The target is a bacterial protein of the bifunctional nuclease family, and the sequence used here may be a single domain of it.

Target sequence: MKLKKVNVYQLATDIVTDDAVVILKEENGSSILPIIIGHFEASSIAIALEKLKIERPMTHDLIKNILETLGIKIQKIVITELKGSTYYATIYLQKDEKLFEIDARPSDSIAIAVRTGSPIYVNESLLQNIPIVEYSEKSHEVKSISSLPEDEEKEKFKQFLEKIKPTDFIKFFQEEQKKEDKEERDE

The site considered here spans several β-strands, their neighboring loops and a helical region toward the target's C-terminus. The binder is a 66-residue miniprotein with three helices.

Starting binder: GMSREEIAKKALEEAKKEVKKMYEEDPEVFKSGIPPIIYQYPYLNKLLVEKGEEPLSFDEYLELIR

A model of the two together, with the target as the first chain:
Amino acid sequence: MKLKKVNVYQLATDIVTDDAVVILKEENGSSILPIIIGHFEASSIAIALEKLKIERPMTHDLIKNILETLGIKIQKIVITELKGSTYYATIYLQKDEKLFEIDARPSDSIAIAVRTGSPIYVNESLLQNIPIVEYSEKSHEVKSISSLPEDEEKEKFKQFLEKIKPTDFIKFFQEEQKKEDKEERDE
Amino acid sequence: GMSREEIAKKALEEAKKEVKKMYEEDPEVFKSGIPPIIYQYPYLNKLLVEKGEEPLSFDEYLELIR
């Protein structure tokens, strides 16, 4: 398993599903790994990233405090695999000369790693290229989709783009332009 | 007259509706483990370019949906 170091790039809400998403980005690269996570875990990550001060330790602060009190160091966390739609992570711990591996959700692993300054790695096979759509000015058509991993995946994604019907979008902008033109003229 | 920002916000609303509809009707188009919000980006840019606007960078897109 080849590992790549990543950092938390951004937190977002997926407006289609209303899920929280953490976006990890390859250090010194352009590949990403977006992971759907729970809202509470997303808030925990956001608090740590923004360095917000809170009165009482949150769950992930409590875990950090327990590890520190017991003399346990986090060596790294690793996001190891995707089984179905579920990502798996492992927290690598060290106490004295002994090493330990703890199964964990990526969200919890990331929340702890950000608080402890621990490095985050992902299995290279999980990294995704950002989808890029090239547009031909002359034909008003999509030229290529250069960031998809496979020819079959590119064809499916092209079919996805073709199924999106821009007619309502164009009609909506035409109606908005008419309103603005009328309002300016009447004034 | 609409600003590029106003056009992008309206394109985003349309992209959300269409991606949600496709997610519900034909989920096989979506790669497992990739959230629909990632698929909204290329569709939004297709709509912007068709309207004569420059596409958003991925960073600009993430700020728009933040």

All structures here are models, and the effects on binding are estimates that no experiment has tested. Each candidate is made by mutating the reference, the best binder so far. The starting design is the first reference, and it has no reliable placement on the target.

The first candidate combines I37V and P42R in helix 2 with F58I in helix 3, and its predicted affinity is lower. Two hydrophobic side chains shrink, and a rigid proline gives way to a flexible, charged arginine. Neither design has a dependable pose, so contacts cannot explain the decline.

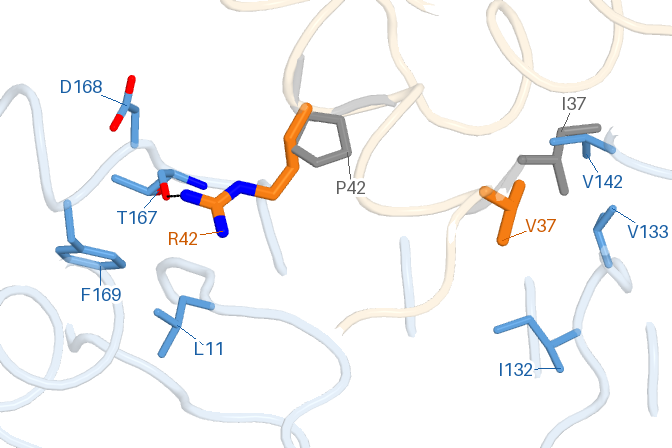
P42R and I37V in superimposed designs near target Val133, Val142 and Phe169, with old side chains gray, new ones orange and target residues blue. Each close-up shows one of several predicted models, with close polar atoms joined by dashes; some don't hold up in repeat predictions, and the text doesn't count them.

I37Q alone is also expected to hurt binding. It exchanges a branched hydrocarbon for a polar amide, which hints that polarity is unwelcome here. The placement remains uncertain, however, and no target partner can be assigned.

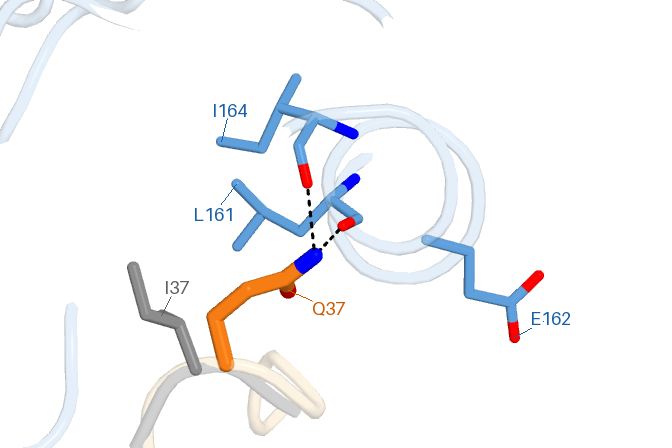
I37Q in superimposed designs, with target Leu161, Glu162 and Ile164.

I7L, in helix 1, leaves predicted affinity about the same. Isoleucine and leucine are isomers that differ in where they branch, so a neutral result is chemically plausible. There is still no trustworthy interface to inspect, and the starting design remains the reference.

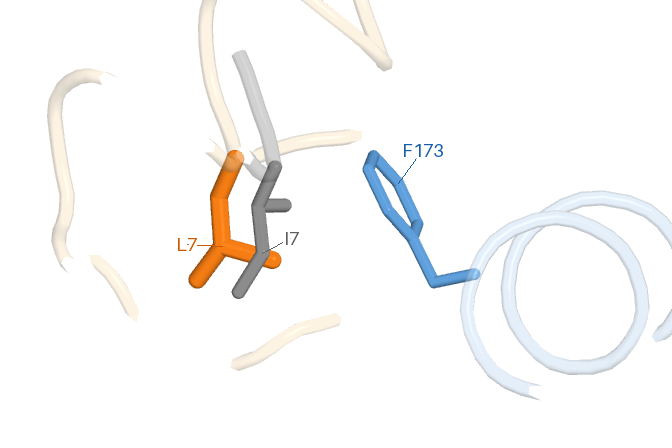
I7L beside target Phe173.

With Y23W in helix 1 and K46A and K51L in helix 2, the next candidate is more likely to bind, by the model. A well-defined pose now emerges. Binder Trp23 rests against Val16 and Thr17 in a target loop, while binder Leu51 meets Phe169, Ile170 and Phe173 on a target helix. Binder Ala46 only grazes target Val133, Val142 and Leu161.

Both former lysine positions thus face nonpolar surfaces, where burying a charge would probably be costly, and tryptophan offers a broader ring than tyrosine. The individual contributions cannot be separated. All three mutations are carried forward in the new reference.

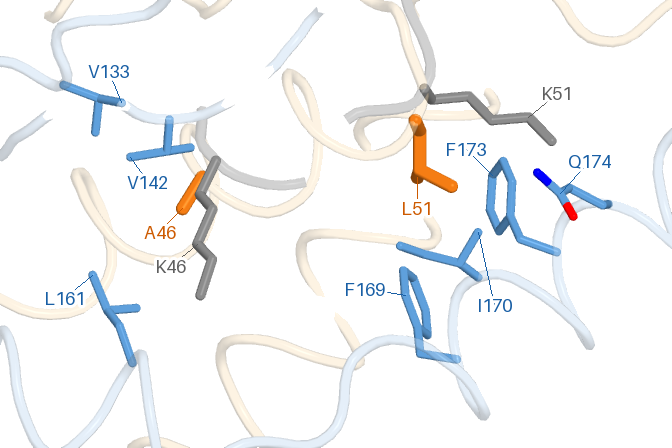
K46A and K51L with target Val133, Val142, Leu161, Phe169, Ile170 and Phe173.

E14F in helix 1, together with I37F and Y39Q in helix 2, makes predicted affinity far lower. In the reference, binder Glu14 lies against target Phe169, binder Tyr39 against target Phe157, and binder Ile37 both touches target Asp14 and forms a backbone hydrogen bond to it. The candidate can no longer be placed reliably. A stiff ring at position 37 may crowd the backbone contact, and glutamine gives up aromatic packing at 39, but any of the three mutations could contribute.

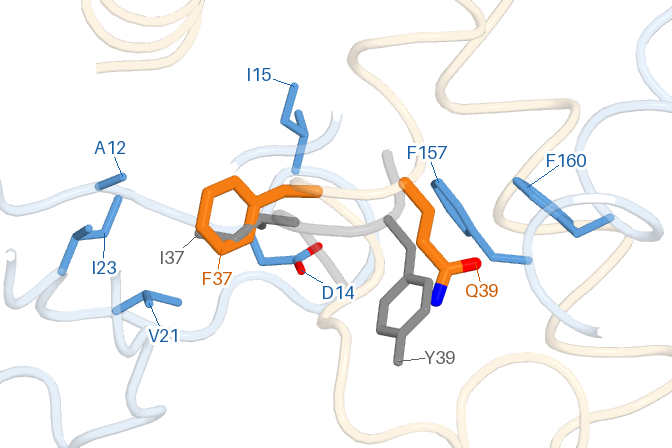
I37F and Y39Q with target Ala12, Asp14, Val21, Phe157 and Phe160.

A candidate carrying E14I, W23Y and I38M is much less likely to bind, by the model. It too lacks a dependable pose. The mutations alter the binder's partners for target Phe169 (position 14), Val16 and Thr17 (position 23), and Pro34 and Pro131 (position 38, in helix 2). The result is consistent with a useful role for binder Trp23, although the accompanying mutations prevent a clean test of the reversion.

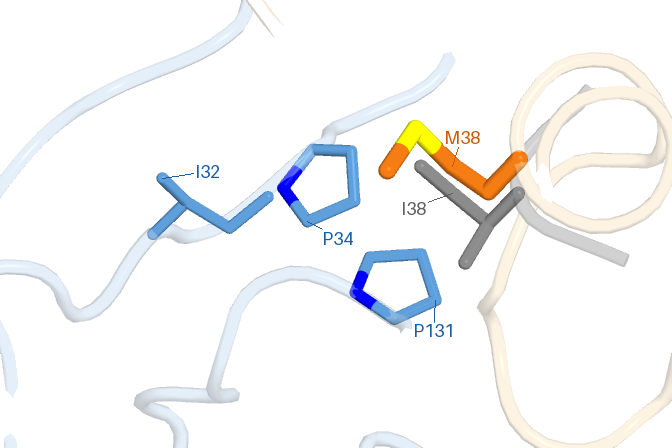
I38M with target Ile32, Pro34 and Pro131.

The loop mutations G1N, K31Y and E54V are together expected to hurt greatly. Beforehand, the backbone of binder Gly1 hydrogen-bonds to target Asp181, binder Lys31 hydrogen-bonds to target Gln128 and leans on target Glu153, and binder Glu54 just brushes target Tyr135. Afterward the pose is unresolved. Disturbing these polar contacts is a possible cause, which suggests that loops cannot be assumed free to vary.

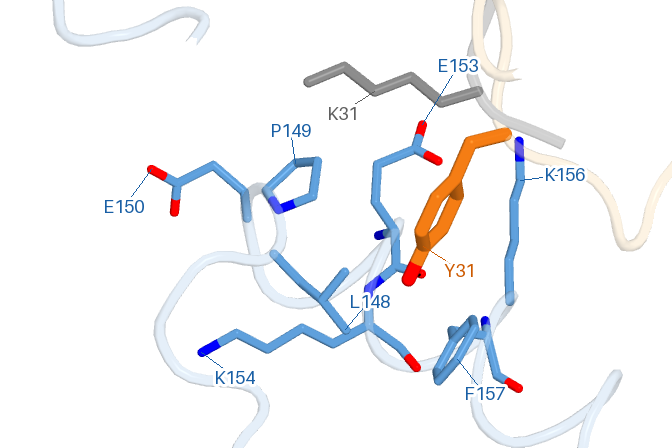
K31Y with target Leu148, Pro149, Glu153 and Phe157.

Predicted affinity is lower for the combination of K31D, I37M and I38M. Binder Asp31 loses the lysine's contacts with target Gln128 and Glu153 and scarcely reaches target Gly84. Nearby, the backbone hydrogen bond from binder Gly33 to target Tyr87 disappears. Binder Met38 keeps target Pro34 but loses Pro131, whereas binder Met37 retains target Asp14 and adds Ala12 and Val21. The losses apparently outweigh the gains, which also include a hydrogen bond from binder Glu50 to target His140.

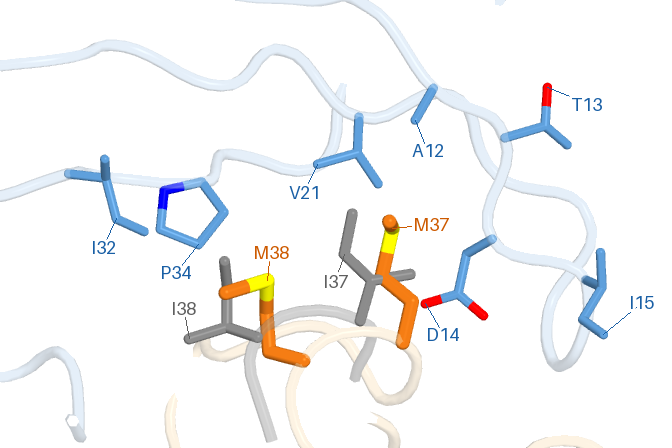
I37M and I38M with target Ala12, Asp14, Val21, Ile32 and Pro34.

E14L on its own makes the binder less likely to bind, by the model. Leucine sits against target Phe169 just as glutamate does. Farther away, helix 2 gains packing with target Val133 and Tyr135, while binder Val49 loses target His140, Glu141 and Val142. These exchanges do not clearly explain the outcome, but they show that an aromatic neighbor is insufficient reason to make a residue hydrophobic.

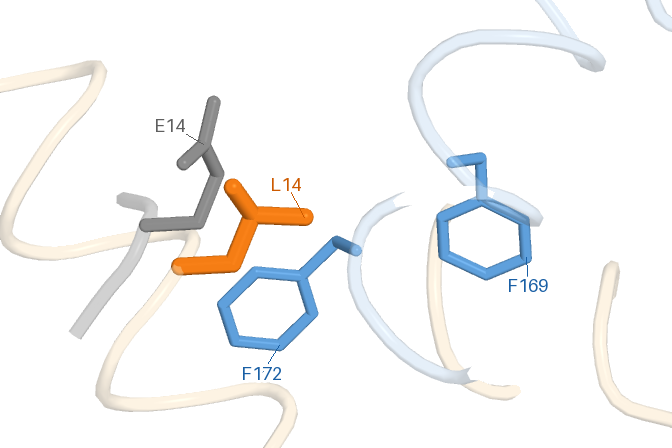
E14L with target Phe169 and Phe172.

Q40V, in helix 2, gives a far higher predicted affinity. The glutamine makes only glancing contact with target Val16, whereas valine settles against target Ile15. A compact nonpolar side chain probably suits this hydrophobic stretch of loop because it covers the surface without taking an amide away from water. Contacts also rearrange elsewhere: binder Tyr43 replaces Tyr39 against target Phe157, and binder Glu18 replaces Met22 against target Phe160. As the only mutation, Q40V earns the credit, and this candidate becomes the reference.

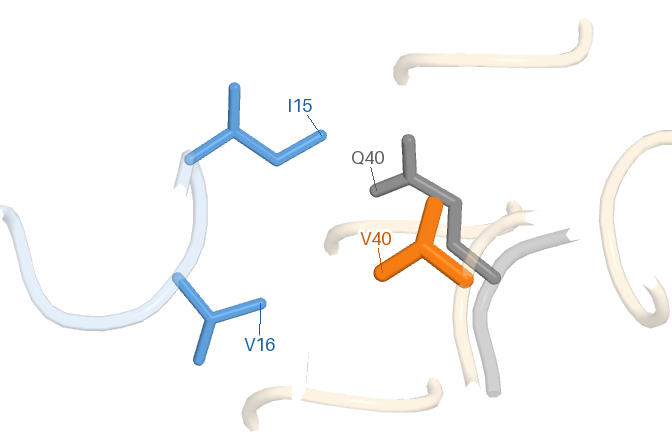
Q40V with target Ile15 and Val16.

Pairing M2W near the binder's N-terminus with P35R in the loop before helix 2 is expected to hurt severely. Tryptophan keeps the methionine's contacts with target Phe173 and Glu176 and adds Gln177 and Glu180. Arginine keeps the proline's contacts with target Pro34 and Ile36 but loses Val21. The hydrogen bonds from binder Lys31 to target Gln128 and from binder Gly33 to target Tyr87 also vanish. Proline may hold this loop in a shape that supports those bonds, though its effect is not isolated.

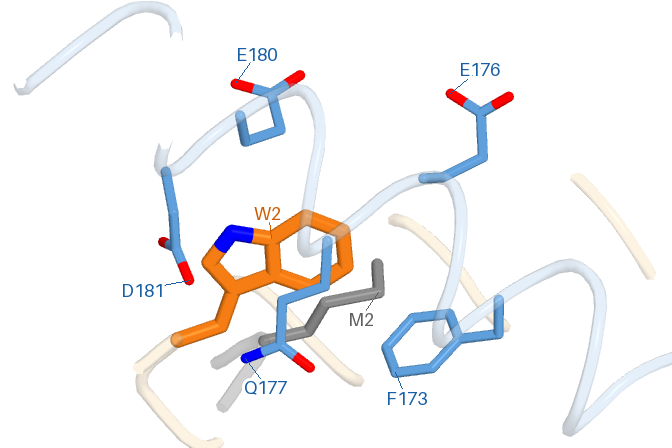
M2W with target Phe173, Glu176, Gln177 and Glu180.

I37M and L51V, both in helix 2, are together expected to help. Methionine preserves the isoleucine's packing and backbone hydrogen bond at target Asp14 and extends to Ala12 and Val21 on the target's strands. Its unbranched, flexible chain plausibly fits where isoleucine cannot reach. At binder position 51, valine keeps target Phe173 and trades Ile170 for Phe169. Binder Ala11 and Val19 also gain contacts with target Phe169 and Phe160, respectively, although a salt bridge between binder Asp26 and target Lys156 is lost.

Both mutations enter the reference, and neither can claim the gain alone. I37M makes the same contacts in the unfavorable combination with K31D and I38M, so a poor result for a group need not condemn each member.

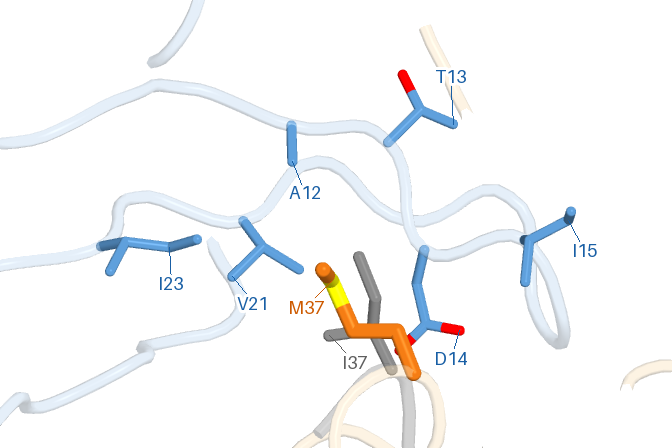
I37M with target Ala12, Asp14, Val21 and Ile23.

The candidate with Y39Q, V49E and V51F, all in helix 2, has a much lower predicted affinity. Binder Gln39 hydrogen-bonds to target Glu153 in place of the tyrosine's packing against target Phe157. Binder Glu49 only skims target Tyr135, where valine contacts both Tyr135 and His140. Binder Phe51 keeps target Phe169 but exchanges Phe173 for Ile170, and the whole binder shifts. Reduced nonpolar packing at two positions and extra bulk at the third may together unseat the helix.

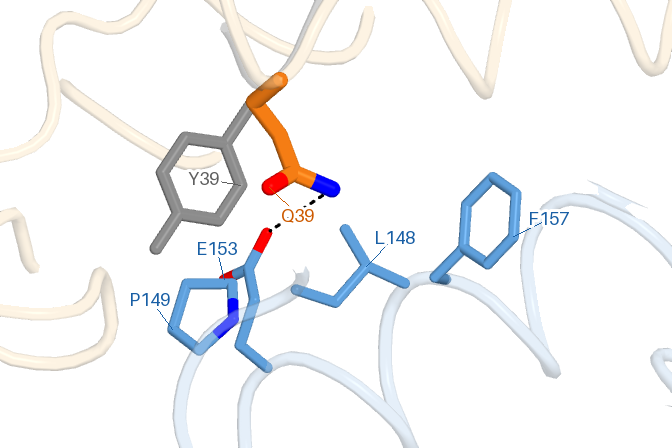
Y39Q with target Leu148, Pro149, Glu153 and Phe157.

S32Q in the binder's central loop and V40W in helix 2 make binding far less likely, by the model. Serine hydrogen-bonds to the backbone of target Gly84, while the longer glutamine merely brushes target Gly84 and Ser85, and the bond from binder Gly33 to target Tyr87 is lost. Tryptophan still touches target Ile15, as valine does, but binder Leu12 and Val19 lose target Ile15 and Val16, respectively. The large ring may prop helix 1 away from the target loop, although either mutation could account for the decline.

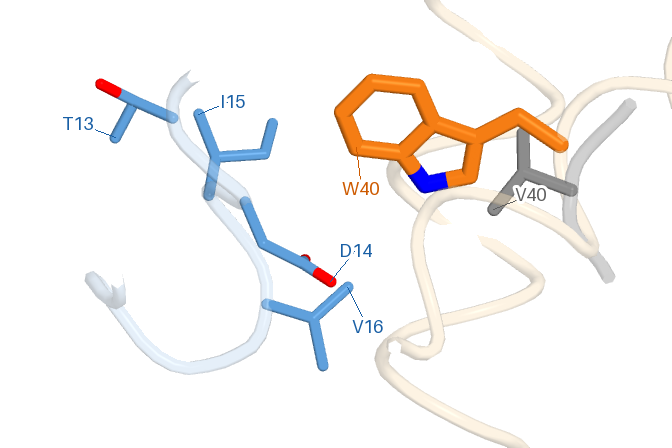
V40W with target Thr13, Asp14, Ile15 and Val16.

Predicted affinity is far lower when P35N in the central loop accompanies F58Y in helix 3. In the reference, binder Pro35 nestles among target Val21, Pro34 and Ile36, and binder Phe58 among target Ile23, Ile32 and Ile130. Each mutation brings a polar group into nonpolar surroundings, and asparagine also removes the proline's backbone restraint. These are likely costs, but the candidate has no reliable pose in which to examine them.

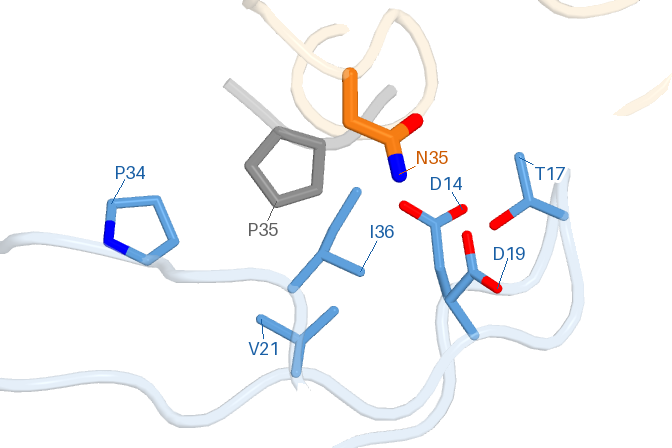
P35N in superimposed designs, with target Val21, Pro34 and Ile36.

The best design overall is therefore the reference carrying Y23W, I37M, Q40V, K46A and K51V, with position 51 reached by way of leucine. Its predicted affinity is far higher than that of the starting design, and its modeled interface is well defined.

Final binder: GMSREEIAKKALEEAKKEVKKMWEEDPEVFKSGIPPMIYVYPYLNALLVEVGEEPLSFDEYLELIR

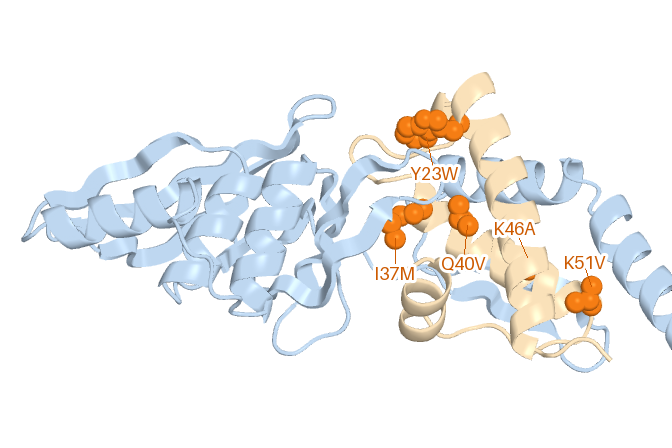
The final complex, with the target pale blue, the binder pale orange and the side chains that differ from the start shown as orange spheres.

Against this target, the predictions favor a broad nonpolar face centered on helix 2. The clearest single preference is for a compact hydrophobic residue, valine, at binder position 40 against target Ile15. Combined mutations support a flexible methionine at 37 over target Ala12, Asp14 and Val21, a tryptophan at 23 beside target Thr17, a small alanine at 46, and a modest aliphatic side chain at 51 against target Phe169 and Phe173.

The favored design also keeps binder Pro35, Ile38 and Phe58 against hydrophobic residues in and around the target's strands, binder Tyr39 on target Phe157, and binder Val49 on target Tyr135 and His140. Binder Lys31, Ser32 and Gly33 supply hydrogen bonds to target Gln128, Gly84 and Tyr87, respectively. Single mutations argue against glutamine at binder position 37 and leucine in place of binder Glu14. With less certainty, because the mutations come in groups, the predictions disfavor large rings at binder positions 37, 40 and 51, more polar replacements at 35, 39, 49 and 58, and changes that disturb the hydrogen bonds of the central loop.